A phenylalanine juts from a target loop beside a largely hydrophobic helical surface. It marks the site on the pEK499-p136 HEPN domain-containing protein, from Bacteroidota, that a three-helix, 63-residue minibinder is designed to cover.

Target: MGNYKNIETEFIERTLELISQYDEKMQSLDFEKQFNHTLLINCLLGIIVLPKEKTISYLPTDRITEDLKREMGIGNSTINKDITDMRSLIVGLRHSISHFDIQFNSNDDDFLIDKIVFLDNKRSSNYIVATFLSEELLNFIRYYGGWVVHSINKNMINEQA

Starting binder: SEARRILLEFVREHYELVEEAAREEPDEEVRRFLMYVKGSLEGAEMGLPPLEILRYGIRVANQ

A model of the two together, with the target as the first chain:
């Protein structure tokens, strides 16, 4: 997987670039906001599921504190109390995405998602890994996605040496 | 409508890369995710609302 290892970073970078270009060009039109919303969700799922096992070994082991949640911009999202560090969170999210054990909730109309619930029913009935507020998705994507891309690129350079 | 067309044009370029990558990807979890993205882009092209776009993507991934 020579240059094809770039699928992990290329998907994330291209999706983030598309979101940024879309936000810059668009006024507040209902449809454009709805479509950008699904791009954010796809980017979130991708930055979690696409990294390979080598990249997993570089995942942060930082404890999840209120300060860290605030730094990531997800202070109003919730994480299961049994999940105490970032690596465990990402592993749980990957399990959820791998089985598409995900609920998309909408509050006002059929078009906008207000939160995403990541479940792991194989662990226990209706086990909730985390619940992300849609308004905090871009914050998390930029924080974690940036870390993943940086770590993959840095690791590729170190291995070439 | 024109704005939607512009967005779908950007996404269509991304879609072709995703479809090629999905065909060649040996990792089943990554392949399923790429099929999900392909399906969601197809749903968007069909004009489905956001919730239905995501559900359609999941249905395609589970084929």
């Amino acid at each position: 997987m020579g240059n094809y290892k770039n699928i992990e970073t290329e998907f994330i970078e291209r999706t983030l670039e598309l979101i940024s270009q879309y936000d810059e060009k668009m006024q507040s039109l209902d449809f454009e906001k709805q479509f950008n919303h699904t791009l954010l969700i796809n980017c979130l799922l991708g930055i979690i599921v696409l990294p390979k096992e080598k990249t997993i070994s570089y995942l942060p082991t930082d404890r999840i504190t209120e300060d860290l949640k605030r730094e990531m911009g997800i202070g109003n999202s919730t994480i299961n109390k049994d999940i105490t560090d970032m690596r465990s969170l990402i592993v749980g999210l990957r399990h959820s995405i791998s089985h598409f054990d995900i609920q998309f909730n909408s509050n006002d109309d059929d078009f906008l998602i207000d939160k995403i619930v990541f479940l792991d029913n194989k662990r226990s009935s209706n086990y909730i890994v985390a619940t992300f507020l849609s308004e905090e998705l871009l914050n998390f994507i930029r924080y974690y996605g940036g870390w993943v891309v940086h770590s993959i690129n840095k690791n590729m350079i170190n291995e070439q040496a | 409508s024109e704005a939607r067309r512009i967005l779908l044009e950007f996404v269509r370029e991304h879609y072709e890369l995703v479809e090629e990558a999905a065909r060649e990807e040996p990792d089943e979890e990554v392949r399923r995710f790429l099929m999900y993205v392909k399906g969601s882009l197809e749903g968007a092209e069909m004009g489905l609302p956001p919730l239905e776009i995501l559900r359609y993507g999941i249905r395609v991934a589970n084929q």

Nothing here is measured: structures and binding effects alike come from a model. Each candidate carries substitutions in the binder and is compared with the reference, the best design so far.

Would E29W+L51Y disrupt binding? Binder E29 rests against target S98, and binder L51 against target F104.

Prediction: Yes, binding is disrupted. The model cannot place this candidate reliably. Either new ring might crowd the interface, but their effects cannot be separated.

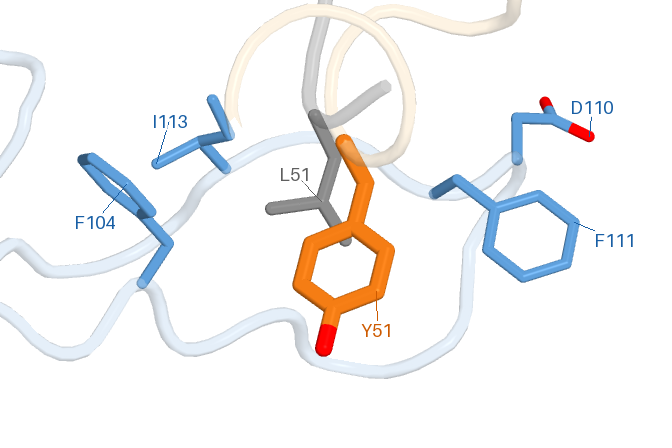
L51Y near target F104, F111 and I113, with the old side chain gray, the new one orange and target residues blue. Dashes in these pictures mark polar contacts in a single prediction; only those that persist from model to model count as bonds in the text.

Is F33N expected to keep, gain or lose binding? Binder F33, in the second helix, nestles among target F11, L45, G46, V49 and L50.

Prediction: Likely to lose binding. No dependable pose emerges. A small polar amide probably cannot fill this greasy hollow.

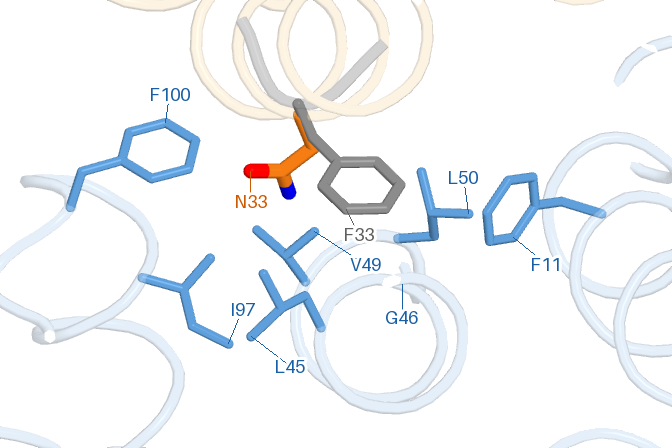
F33N, overlaid on the reference pose, near target F11, L45, G46, V49 and L50.

Does A44K leave affinity intact? Binder A44 sits against target F35.

Prediction: No, affinity drops. The binding arrangement becomes uncertain, perhaps because a long, charged lysine suits this nonpolar spot poorly.

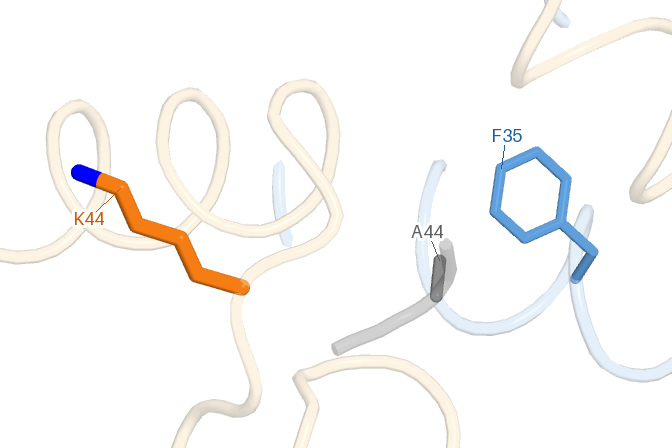
A44K, overlaid on the reference pose, beside target F35.

How should A44V rank against the reference? It replaces the same alanine beside target F35.

Prediction: Above the reference, which it now replaces. Valine only grazes target F35 and T38, while binder I53 and L54 lose their packing against T38. These contacts do not explain the gain.

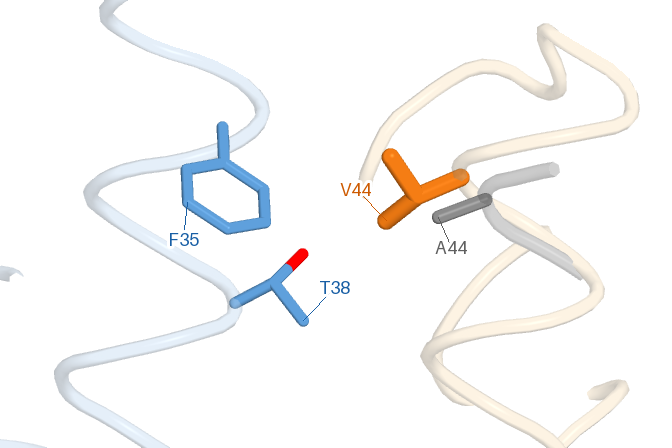
A44V with target F35 and T38.

Can L51W out-bind the reference? Binder L51, in the third helix, touches target F104, F111 and I113 and shares a backbone hydrogen bond with F111.

Prediction: No, it falls short. Its placement is unreliable. The rigid indole may be too large for the space leucine occupies.

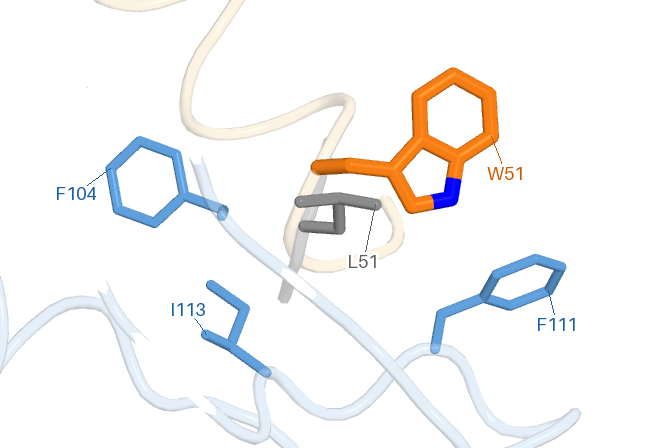
L51W with target F104, F111 and I113.

Would V44A+L48I disrupt binding? Binder V44 brushes target F35 and T38, while binder L48, in a loop, has no lasting target contact.

Prediction: Yes, severely, and no convincing pose remains. Restoring alanine undoes the earlier gain, but the isoleucine's share of the loss is unknown.

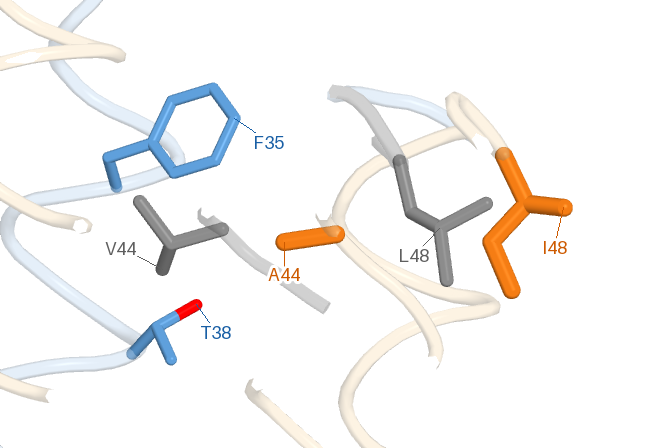
V44A+L48I with target F35 and T38.

Should L51M keep, gain or lose binding? This is again the leucine among target F104, F111 and I113.

Prediction: Likely to keep it, so the reference stands. Methionine retains target F104 and I113, though not F111. A flexible hydrophobic chain apparently fits where a large ring does not.

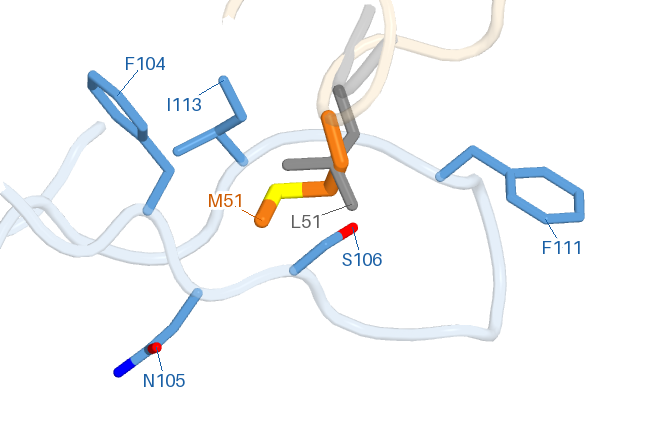
L51M with target F104, F111 and I113.

Does V18I leave affinity intact? Binder V18, in the first helix, just reaches target Y4.

Prediction: Yes, affinity is intact, and the reference stays. Isoleucine meets target F11, while binder V30 loses target L50, so the changes may cancel.

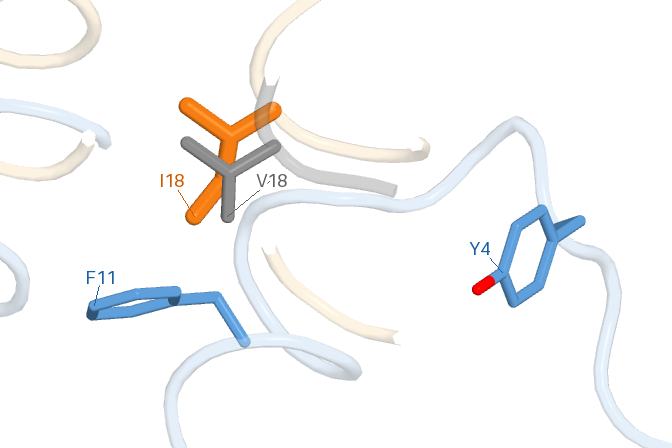
V18I with target Y4 and F11.

Where does R4M rank against the reference? Binder R4 lies against target F31.

Prediction: Below the reference, with an uncertain pose. Arginine can stack its charged end on an aromatic ring, an interaction methionine may not replace.

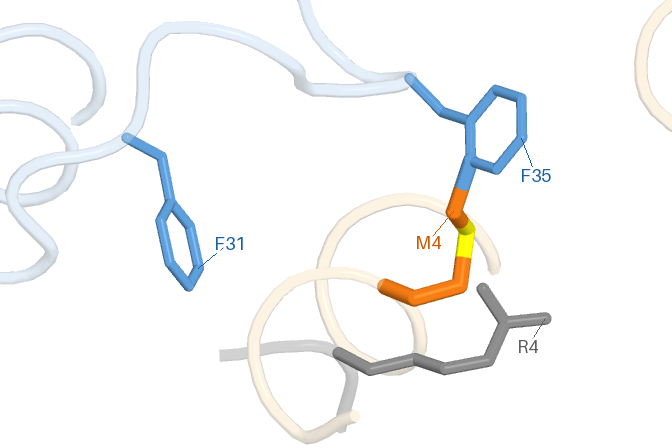
R4M with target F31 and F35.

Can L17I out-bind the reference? Binder L17 skims target G2, N3, Y4 and R14.

Prediction: No, it ties and is not kept. Isoleucine settles against target Y4. This lightly engaged position seems to accept either isomer.

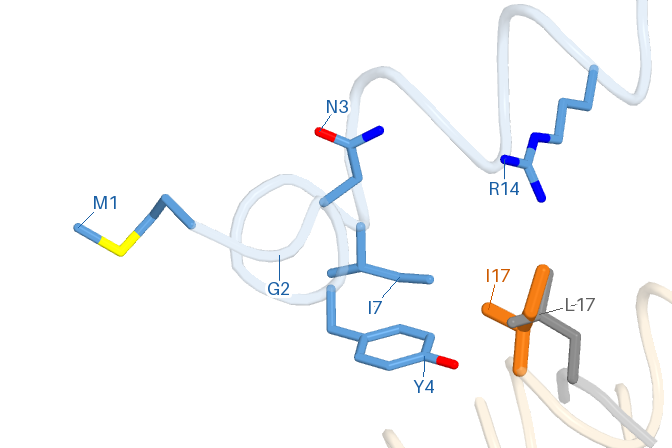
L17I with target G2, N3, Y4 and R14.

Would L7M+F33M disrupt binding? Binder L7 touches target Y22, F31 and F35, and binder F33 touches target F11, L45, G46 and L50.

Prediction: Yes, binding is badly disrupted, leaving no trustworthy pose. Flexible methionines may fill these hydrophobic patches less snugly, though neither can be blamed individually.

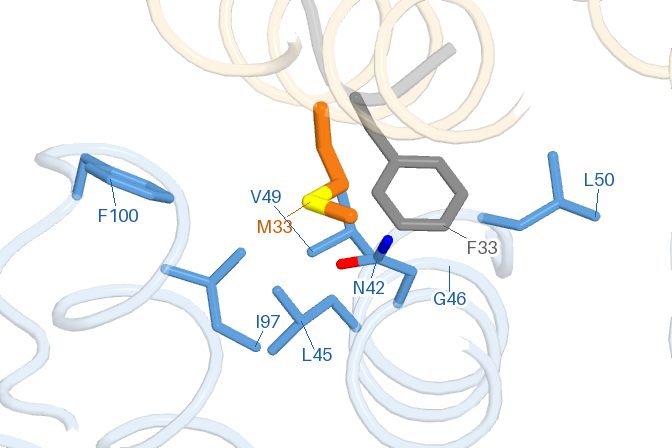
F33M with target L45, G46, V49 and L50.

Is P49L+I53A likely to keep, gain or lose binding? Binder P49 leans on target F111, and binder I53 lightly touches target T38.

Prediction: Likely to lose a great deal. The model finds no settled arrangement. Removing proline could loosen the turn into the third helix, and alanine offers less hydrophobic surface; either might matter.

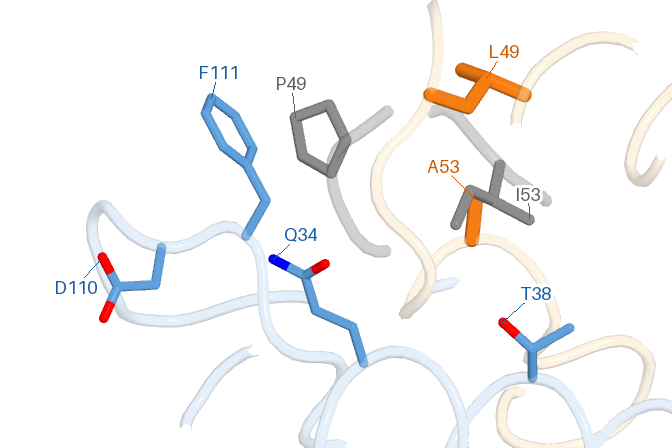
P49L+I53A, overlaid on the reference pose, near target T38 and F111.

Does Y36F+V44A leave affinity intact? Binder Y36 hydrogen-bonds to target N42 and lies against L45 and the loop phenylalanine, F100. Binder V44 grazes target F35 and T38.

Prediction: No, affinity drops, and the pose is doubtful. Phenylalanine lacks tyrosine's hydrogen-bonding hydroxyl, but the return to alanine could account for the loss by itself.

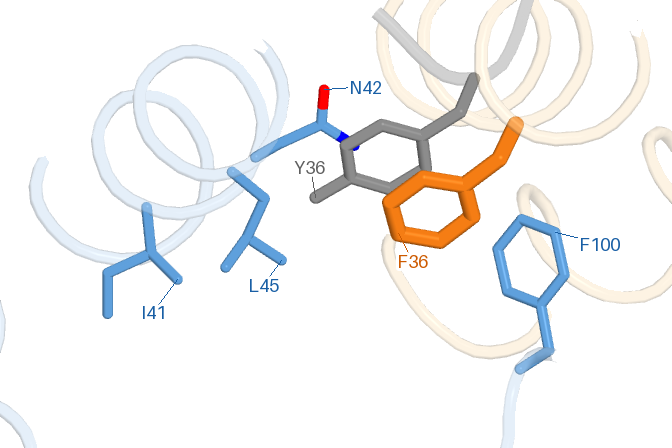
Y36F with target N42, L45 and F100.

How does V30Y rank against the reference? Binder V30 contacts target L50.

Prediction: Below the reference. Tyrosine touches target L50 and K52 and hydrogen-bonds to the L50 backbone, but the binder shifts. Binder V37 loses target F11, and binder L51 loses target F111 and I113. The local gain seems to cost packing elsewhere.

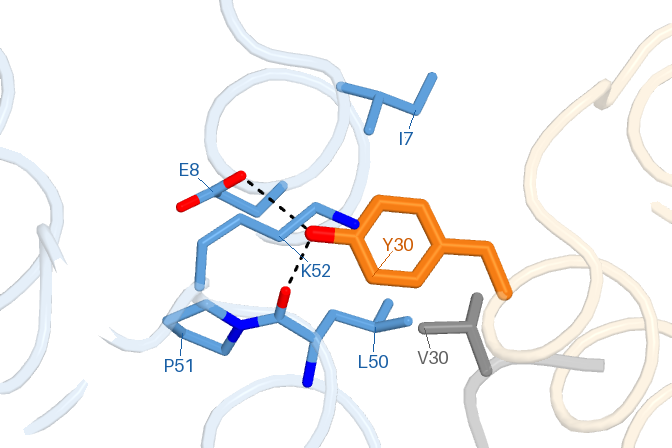
V30Y with target L50, P51 and K52.

Can L7F+E29Y out-bind the reference? Binder L7 sits among target Y22, F31 and F35, while binder E29 only skirts target V49, R94 and S98.

Prediction: Yes, it can, and it becomes the reference. Binder F7 meets target Y22, F35, T38 and L39, and binder Y29 rests on target R94 and S98. The pose moves: binder F10 reaches target K25 and binder H14 hydrogen-bonds to target T15, although binder Y36 loses its bond to target N42 and binder F33 and V37 shed some packing. Broader aromatic contact plausibly helps, but neither substitution can be credited alone.

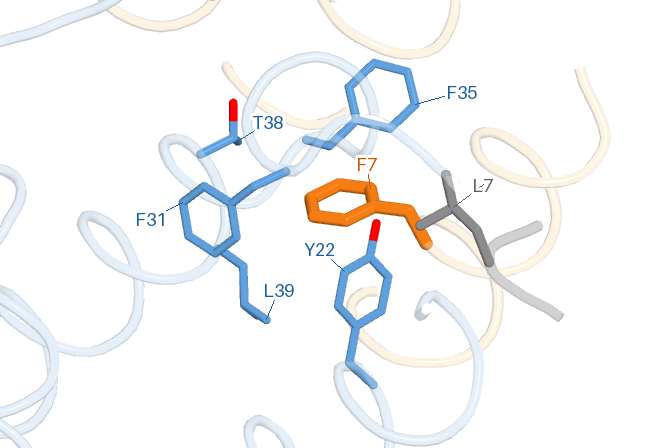
L7F with target Y22, F31, F35, T38 and L39.

Would V11L+Y29H disrupt binding? Binder V11 is in faint contact with target L39 and N42, and binder Y29 lies on target R94 and S98.

Prediction: Yes, binding weakens. Leucine engages target L39, but histidine finds no steady partner. Some packing is gained around the second helix, while binder F7 loses target T38 and binder H14 loses target R14 and its bond to T15. Either substitution could be responsible.

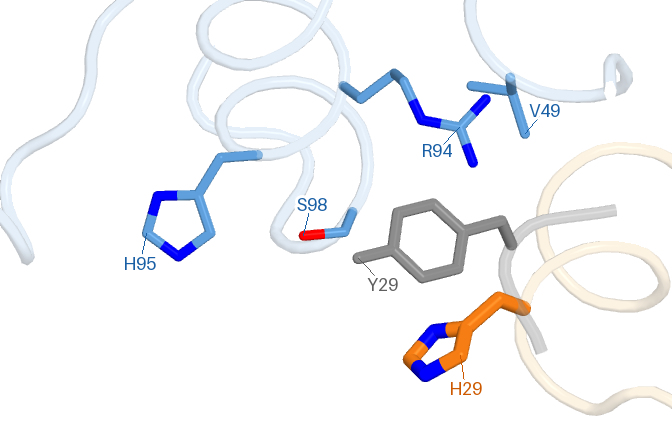
Y29H with target V49, R94 and S98.

Is E25N expected to keep, gain or lose binding? Binder E25, in a loop, forms salt bridges with target K52 and K54 and a backbone hydrogen bond to K52.

Prediction: Likely to gain substantially, making it the new reference. Asparagine simply rests against target K52, and the binder repositions. Binder A3, F7 and H14 pick up target L29, F31 and N42, respectively, while giving up other first-helix contacts, including the bond to target T15. The salt bridges may have held the binder in a less favorable position.

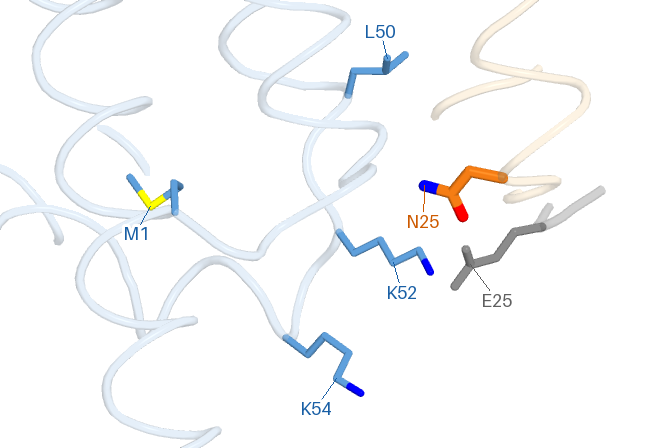
E25N with target L50, K52 and K54.

Does Y36R leave affinity intact? In this reference, binder Y36 again hydrogen-bonds to target N42 and presses against N42, L45 and F100.

Prediction: No, affinity drops sharply. Arginine keeps the hydrogen bond and the F100 contact but loses L45. Binder A3 and F7 also leave target F31, despite some new contacts elsewhere. A hydrogen bond apparently cannot replace the ring's hydrophobic packing.

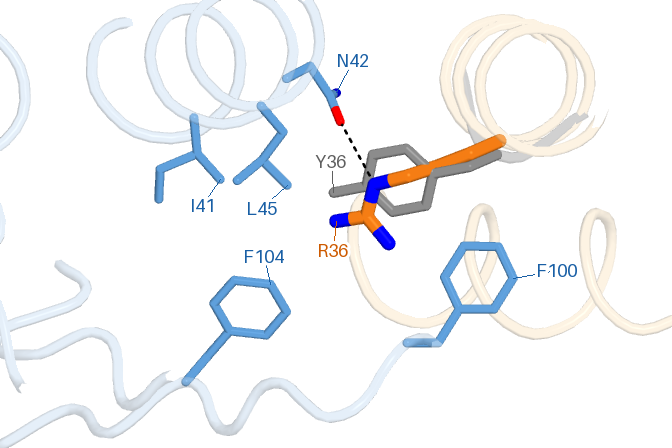
Y36R with target N42, L45 and F100.

The best design overall carries L7F+E25N+E29Y+A44V. It is predicted to bind far better than the starting binder, with a confidently modelled interface.

Final binder: SEARRIFLEFVREHYELVEEAARENPDEYVRRFLMYVKGSLEGVEMGLPPLEILRYGIRVANQ

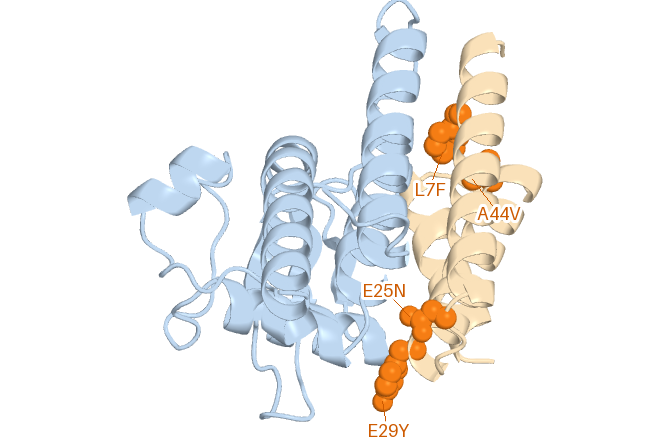
The final complex, with the target pale blue, the binder pale orange and the substituted side chains as orange spheres.

What does this target want from a binder? The predictions favor well-fitted hydrophobic side chains, with aromatic rings at the center. Binder F33 covers target L45, G46 and V49, while binder Y36 combines packing on target L45 and F100 with a hydrogen bond to N42. Position 51 suits leucine or methionine against target F104 and I113, and position 44 prefers valine to alanine or lysine. Neutral asparagine beats glutamate at position 25, despite the nearby target lysines.

Binder F7, against target Y22, F31 and F35, and binder Y29, against target S98, are favored as a pair. Binder F10, L54 and I58 extend the hydrophobic face, though their importance is untested. Positions 17 and 18 tolerate isoleucine.

The predictions discourage asparagine at binder position 33, arginine at 36, large rings at 30 or 51, methionine in place of R4, and changing P49 and I53 together. They also caution against judging a substitution by its own contacts, since a new hydrogen bond can accompany a poorer overall fit and a lost salt bridge a better one.